User: The target is an HMA domain-containing protein from Bacteroidota: MNFKTNIKCDACVAKVTPALNKTVGEGNWEVNLLVPERTLTVKTDANVPEMVAALKEVGYTAEKV

The starting antibody Fv, numbered sequentially along each chain, is: VH: QVQLVQSGAEVKKPGSSVKVSCKASGGDFSVTPVSWVRQAPGQGLEWMGWIAPYDGETNYAQKFQGRVIITADESSNTAYMELNSLKSEDTAVYYCAKREVLETWTAETVTGLPLAIWGQGTMVTVSS VL: DIVLTQTPLSLPVSLGDQASISCRSSQSLSSSLYGNALHWYLQKPGQSPKLLIYKVSNRASGVPDRFSGSGSGTDFTLKISRVEAEDLGVYFCSQSALGLTATFGAGTKLELK

Predicted complex (target, then binder):
Amino acid sequence: MNFKTNIKCDACVAKVTPALNKTVGEGNWEVNLLVPERTLTVKTDANVPEMVAALKEVGYTAEKV
Amino acid sequence: QVQLVQSGAEVKKPGSSVKVSCKASGGDFSVTPVSWVRQAPGQGLEWMGWIAPYDGETNYAQKFQGRVIITADESSNTAYMELNSLKSEDTAVYYCAKREVLETWTAETVTGLPLAIWGQGTMVTVSS
Amino acid sequence: DIVLTQTPLSLPVSLGDQASISCRSSQSLSSSLYGNALHWYLQKPGQSPKLLIYKVSNRASGVPDRFSGSGSGTDFTLKISRVEAEDLGVYFCSQSALGLTATFGAGTKLELK
Repeated sequence: MNFKTNIKCDACVAKVTPALNKTVGEGNWEVNLLVPERTLTVKTDANVPEMVAALKEVGYTAEKV
Repeated sequence: QVQLVQSGAEVKKPGSSVKVSCKASGGDFSVTPVSWVRQAPGQGLEWMGWIAPYDGETNYAQKFQGRVIITADESSNTAYMELNSLKSEDTAVYYCAKREVLETWTAETVTGLPLAIWGQGTMVTVSS
Repeated sequence: DIVLTQTPLSLPVSLGDQASISCRSSQSLSSSLYGNALHWYLQKPGQSPKLLIYKVSNRASGVPDRFSGSGSGTDFTLKISRVEAEDLGVYFCSQSALGLTATFGAGTKLELK
């Protein structure tokens, strides 16, 4: 599953890493910072609503593409 | 990859300030922090601090806290390091450096990346 | 704060020799916080530092395979299997963790006998 995000920098990825690891799992996500969409790719369907909520708590949005 | 080009050499008197610029080209300026590292003649490398251009967050080494101001201008892809109250021991080459910009970031790659991209250095000489 | 201690500080060699440089960290770099983020740089006179090895053992692009890195925890080593003239200069180890101060060893000068 791919998400458009407002994750703009490597420090931003570091800030969201605990939330992503806790919800979708450490090996199940990656972020592409070199495209305008700042694409978050998630390799599982499990806990996606929890992931979006956890990202919002730390100031980041994810919209399914 | 990004290239970093710094402003020219400067000669300063004790008690004055210097502001060194670091312009990024050929890559995304805001994705990774800009670090500043100095090297006194014949000495090792000393980290001074960094700035995250995206949000302006800074982190300064304790030794320089209160004397160093690091800023960034995203519109010109330029970072600046200003060092105030100069002393003769501040004579050094000042480098800007960035860690490598990756296409993708994961939990494993977000930590521990080296300063891979270095500016050419700016010699700052402080003498009366 | 992490302190990196390099030995030796000066390493006289003949061309063709094997060279070995040690870097010891005051704290283990094995944890997820530090990510084995121990790197090696070469600085030639009048030049900026150039990355050789990152994350202990990974050669940077364009670095010859005569350079190798190893180690874990607190003890790390850079080896040059056959020293060439272009290898002369000062070698620094460095640690960088996310959001933390980058630190450098004091350097090892690789020079001709």

All structures and binding outcomes here are computed predictions, not measurements.

Does the heavy-chain Glu103Arg variant bind less well than the starting design?

Model: No, it is predicted to bind about as well. The edit reverses a charge in CDR-H3, but neither design docks reliably, so contacts cannot explain the result. The starting design remains the template, the best design so far.

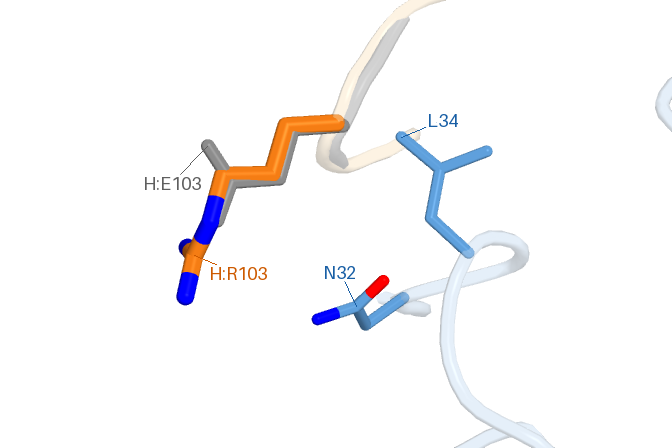
Heavy-chain Glu103Arg is shown with the old side chain gray, the new one orange, and target Asn32 and Leu34 blue. Only one of the repeated predictions is pictured each time, with dashes for its possible hydrogen bonds; the description keeps to bonds found in a majority of the models.

User: Does heavy-chain Val101Ala + light-chain Ala97Gly enhance binding?

Model: No, predicted binding is essentially unaltered. Trimming these CDR-H3 and CDR-L3 side chains leaves the pose uncertain, and neither edit is kept.

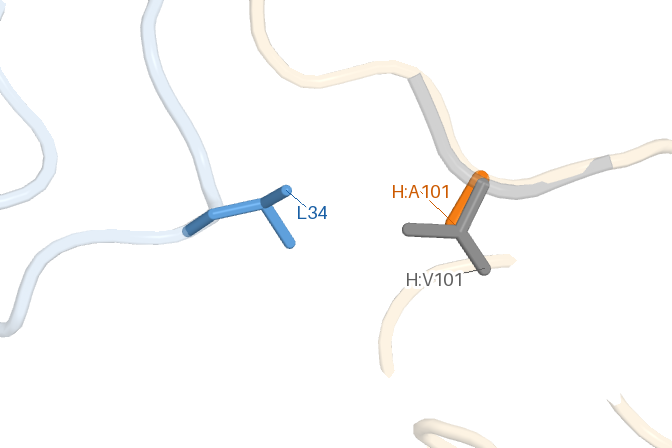
Heavy-chain Val101Ala is shown with target Leu34.

User: Is heavy-chain Thr32Asp favourable or unfavourable for binding?

Model: Unfavourable in the prediction. It adds a negative charge to CDR-H1, but no dependable pose shows what that charge meets. The template stands.

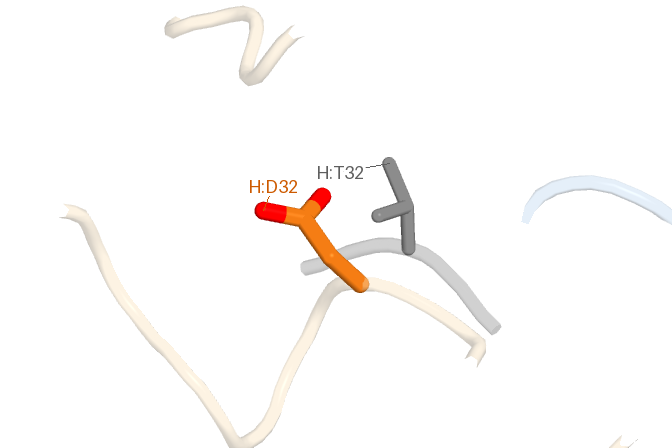
Heavy-chain Thr32Asp is shown with the old binder overlaid on the new pose.

User: Does heavy-chain Ser30Met + Thr106Ile bind less well than the template?

Model: Yes, it is predicted to bind less well, and both edits are dropped. Hydrophobic side chains replace hydroxyl-bearing ones in CDR-H1 and CDR-H3. The docking is unresolved, and neither edit can be blamed alone.

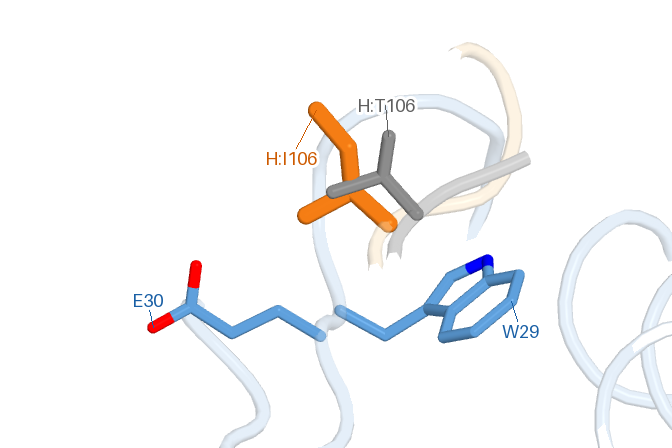
Heavy-chain Thr106Ile is shown with target Trp29 and Glu30.

User: Does light-chain Leu98Met enhance binding?

Model: No, modelled binding is about the same. This CDR-L3 side chain becomes more flexible while staying hydrophobic, and no clear pose emerges. Leucine stays.

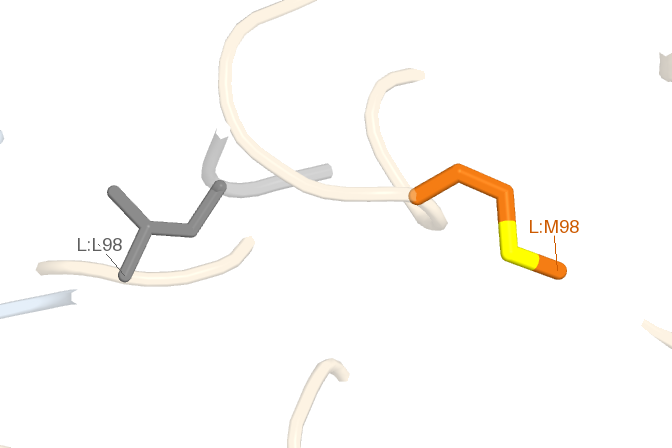
Light-chain Leu98Met is shown with the old binder overlaid on the new pose.

User: State whether heavy-chain Tyr54Val is favourable or unfavourable.

Model: Neither; it looks neutral in the prediction. CDR-H2 trades an aromatic ring for a small branched side chain, with no trustworthy contacts to compare. The template keeps tyrosine.

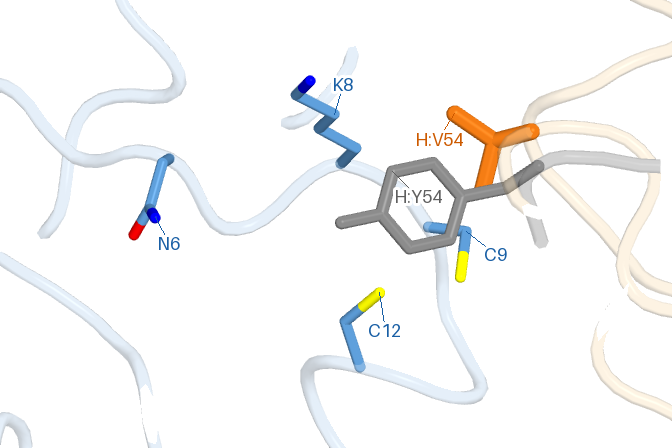
Heavy-chain Tyr54Val is shown with target Asn6, Lys8, Cys9 and Cys12.

User: Does heavy-chain Val31Asp bind less well than the template?

Model: Yes, predicted binding is weaker, so valine stays. A carboxylate in CDR-H1 may be harder to bury than valine, though the pose is too uncertain to confirm this.

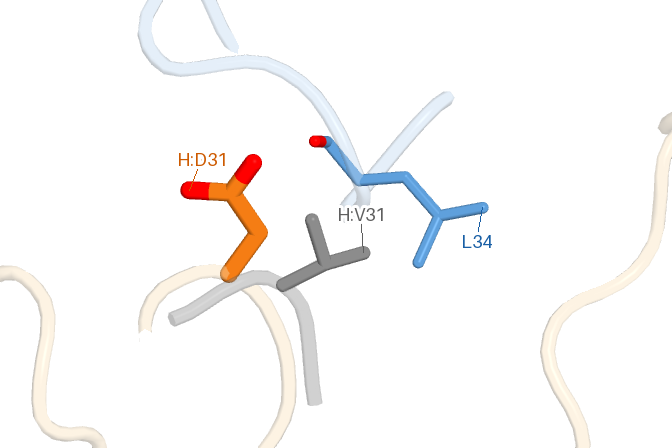
Heavy-chain Val31Asp is shown with target Leu34, the old binder overlaid on the new pose.

User: Does heavy-chain Trp105Gly + light-chain Leu98Val enhance binding?

Model: No, it reduces predicted binding and is discarded. CDR-H3 loses a large ring and gains backbone freedom, while a CDR-L3 side chain shortens. No reliable contacts separate the two effects.

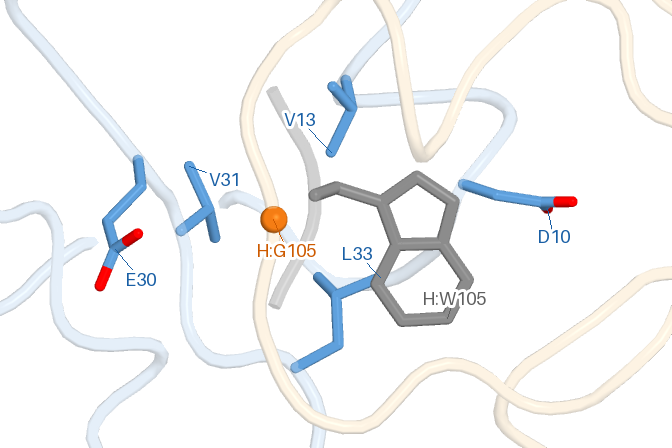
Heavy-chain Trp105Gly is shown with target Asp10, Val13, Glu30, Val31 and Leu33.

User: Is heavy-chain Ala107Pro favourable or unfavourable?

Model: Unfavourable, as modelled. Proline restricts the backbone and removes an amide hydrogen, which may not suit CDR-H3, although the binder's placement remains unsettled. Alanine stays.

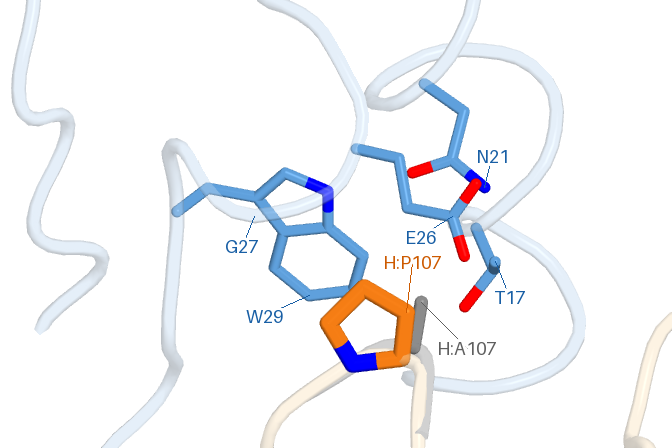
Heavy-chain Ala107Pro is shown with target Thr17, Asn21, Glu26, Gly27 and Trp29.

User: Does light-chain Leu98Val alone bind less well than the template?

Model: No, it is expected to bind about as well, again without a dependable pose, and is not kept. This suggests that heavy-chain Trp105Gly drives the loss when the two are paired.

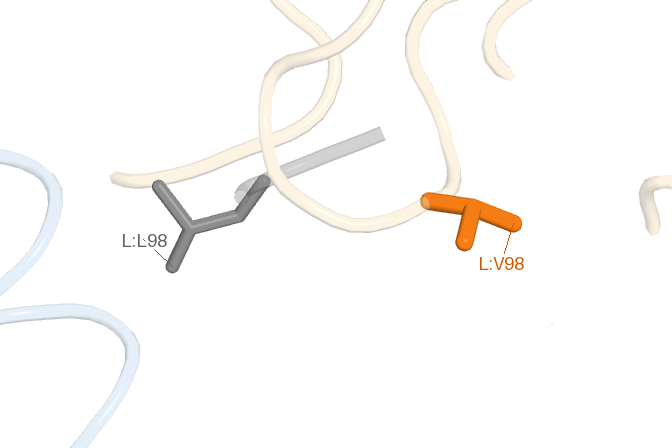
Light-chain Leu98Val is shown with the old binder overlaid on the new pose.

User: Does heavy-chain Tyr54Asn + Val110Lys enhance binding?

Model: No, computed binding falls, and the template stands. CDR-H2 exchanges a ring for an amide, and CDR-H3 exchanges a hydrophobic group for a charge. With the docking uncertain, either or both could be responsible.

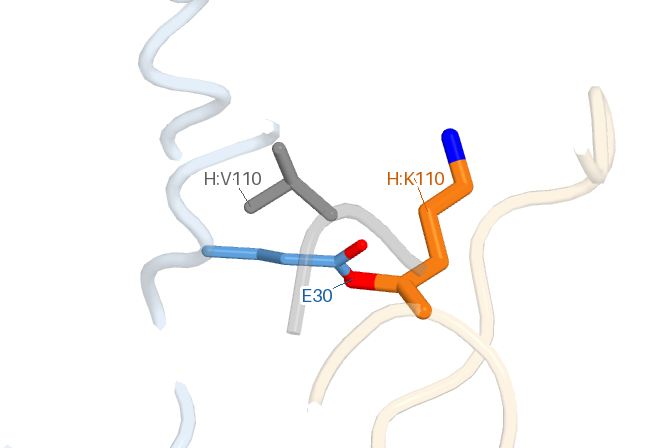
Heavy-chain Val110Lys is shown with target Glu30, the old binder overlaid on the new pose.

User: State whether heavy-chain Asp28Tyr is favourable or unfavourable.

Model: Favourable in the prediction, and this variant becomes the template. A credible pose now appears, with Tyr28 in CDR-H1 resting against Leu34 in a target loop. An aromatic ring probably suits that hydrophobic neighbour better than a carboxylate does.

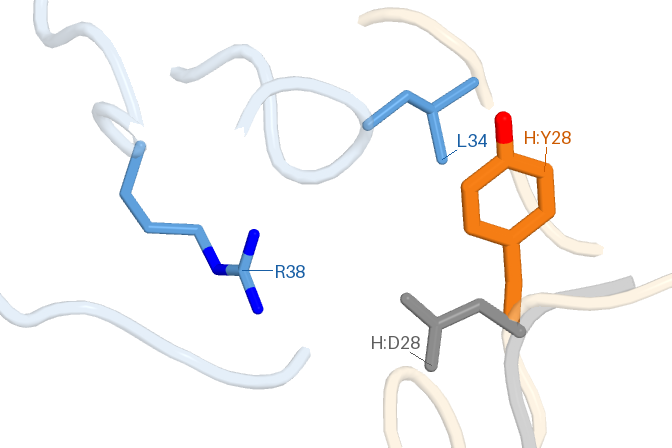
Heavy-chain Asp28Tyr is shown with target Leu34 and Arg38.

User: Does heavy-chain Pro33Tyr bind less well than this new template?

Model: No, it is predicted to bind far better and is carried forward. Pro33 in CDR-H1 only grazes target Asp10, whereas tyrosine lies against it and makes a backbone hydrogen bond to it. Replacing proline frees a backbone amide, so the gain may come from the backbone as well as the ring.

Elsewhere, heavy-chain Val31 meets target Leu34, heavy-chain Trp50 meets target Ala11, and heavy-chain Asp55 forms a salt bridge with target Lys15. Heavy-chain Ala107 loses contact with target Glu26. Together these changes suggest a wider resettling of the interface.

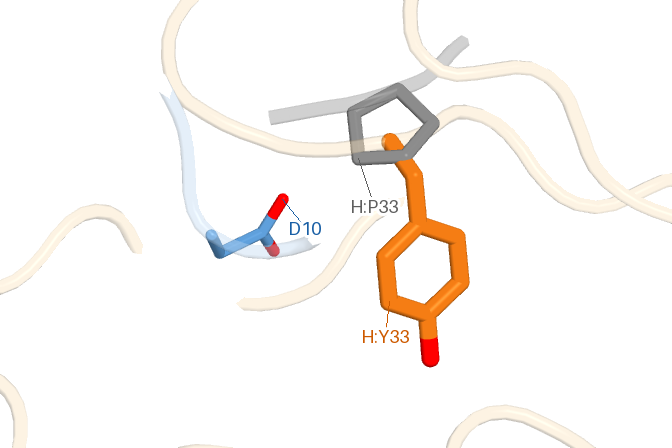
Heavy-chain Pro33Tyr is shown with target Asp10.

User: Does heavy-chain Thr104Ile + light-chain Leu33Val enhance binding?

Model: Yes, it enhances predicted binding, and both edits join the template. In CDR-H3, Thr104 only brushes target Glu30, Val31 and Asn32, while isoleucine packs against Glu30 and Asn32, plausibly through its larger nonpolar surface. In CDR-L1, Leu33 touches target Glu26, but the shorter valine has no lasting contact.

Heavy-chain Glu103 also gains packing with target Asn32, as does light-chain Leu98 with target Ala14. Neither edit is tested alone, so the credit belongs to the pair.

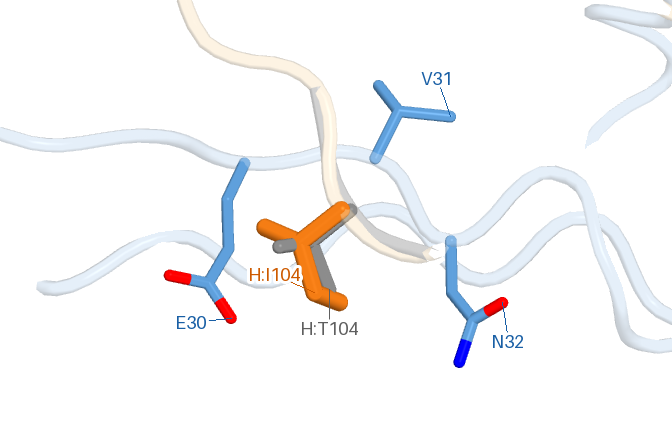
Heavy-chain Thr104Ile is shown with target Glu30, Val31 and Asn32.

User: Is heavy-chain Thr32Val favourable or unfavourable?

Model: Neither; the prediction is neutral, and threonine stays. Both similarly shaped residues sit against target Asp10, so the hydroxyl seems dispensable. Heavy-chain Tyr54 gains contact with target Cys9, while heavy-chain Val31 loses target Leu34. In this pose, the earlier Thr32Asp would bring two negative charges together, which may explain its poorer result.

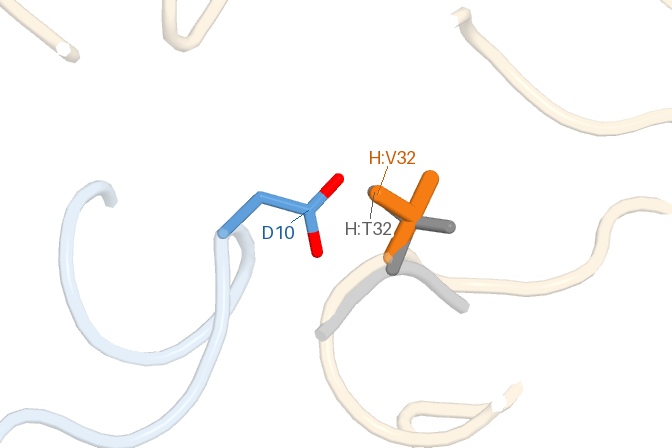
Heavy-chain Thr32Val is shown with target Asp10.

User: Does light-chain Gly99Leu bind less well than the template?

Model: No, it is predicted to bind better and becomes the template. Neither residue at this CDR-L3 position touches the target consistently, but neighbouring light-chain Leu100 now reaches Ala14 on the target helix. The benefit is probably indirect, perhaps because replacing flexible glycine steadies the loop.

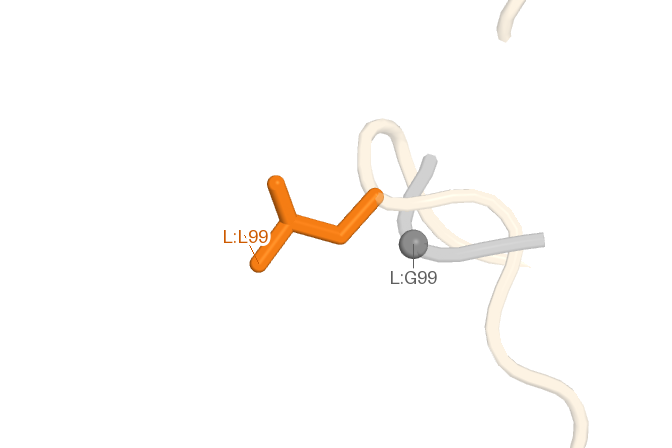
Light-chain Gly99Leu is shown, with no target residue near enough to draw.

User: Does heavy-chain Leu102Arg enhance binding?

Model: No, predicted binding is essentially unaltered, and leucine stays. Both residues merely skim target Leu34, so this CDR-H3 side chain probably lies too far out for its charge to matter.

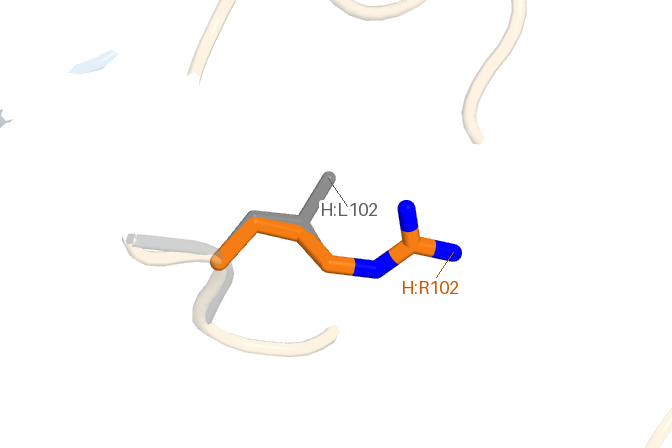
Heavy-chain Leu102Arg is shown, with no target residue near enough to draw.

User: State whether heavy-chain Trp105Tyr is favourable or unfavourable.

Model: Unfavourable in the prediction, so tryptophan stays. Both residues nestle against target Asp10, Val13 and Leu33 and form a backbone-to-backbone hydrogen bond with target Val31. However, heavy-chain Glu103 loses its packing against target Asn32. The larger indole may fill the site and support CDR-H3 better, which also fits the loss in the variant containing Trp105Gly.

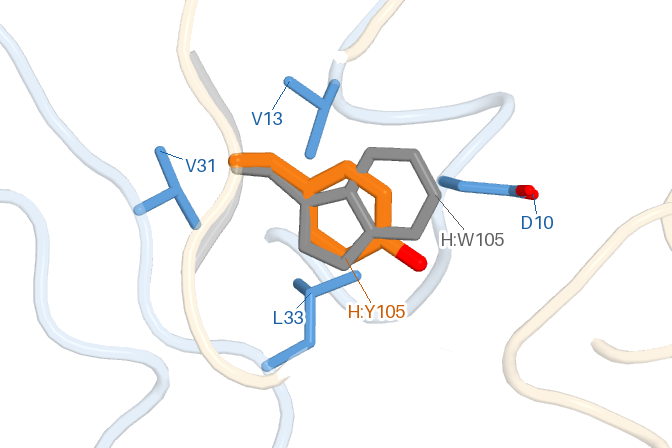
Heavy-chain Trp105Tyr is shown with target Asp10, Val13, Val31 and Leu33.

User: Which design is best overall?

Model: It combines heavy-chain Asp28Tyr + Pro33Tyr + Thr104Ile with light-chain Leu33Val + Gly99Leu. It has a confidently modelled interface and is predicted to bind far better than the start.

Its sequence is: VH: QVQLVQSGAEVKKPGSSVKVSCKASGGYFSVTYVSWVRQAPGQGLEWMGWIAPYDGETNYAQKFQGRVIITADESSNTAYMELNSLKSEDTAVYYCAKREVLEIWTAETVTGLPLAIWGQGTMVTVSS VL: DIVLTQTPLSLPVSLGDQASISCRSSQSLSSSVYGNALHWYLQKPGQSPKLLIYKVSNRASGVPDRFSGSGSGTDFTLKISRVEAEDLGVYFCSQSALLLTATFGAGTKLELK

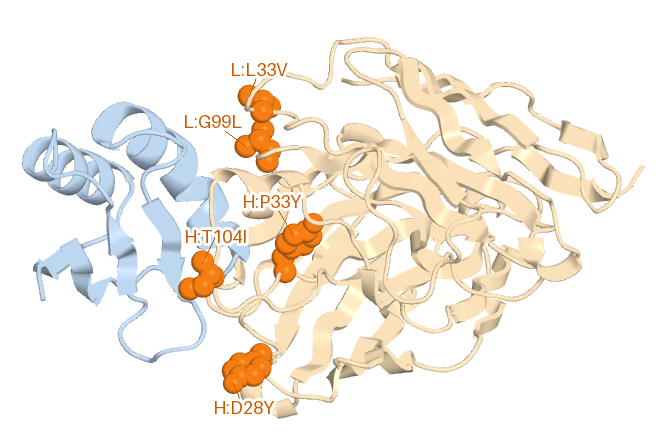
The final complex shows the target in pale blue, the binder in pale orange, and the side chains changed from the start as orange spheres.

User: What does this target want from a binder?

Model: The predictions favour hydrophobic packing combined with backbone hydrogen bonds. Target Asp10 hydrogen-bonds with heavy-chain Val31 and Tyr33 through the backbone, and forms a salt bridge with positively charged heavy-chain Arg99. Target Leu34 takes aromatic and aliphatic cover from heavy-chain Tyr28, Val31 and Val101.

Along target Glu30 to Leu33, heavy-chain Glu103 and Trp105 pair backbone to backbone, with Ile104 packed between them and the large tryptophan also reaching target Val13. The target helix, from Ala11 to Pro18, meets nonpolar side chains: heavy-chain Trp50 and Val110, and light-chain Leu98 and Leu100. Between those two, leucine is preferred over glycine at light-chain position 99.

In the heavy chain, the predictions argue against aspartate at 28, 31 or 32, proline at 33 or 107, and shrinking Trp105.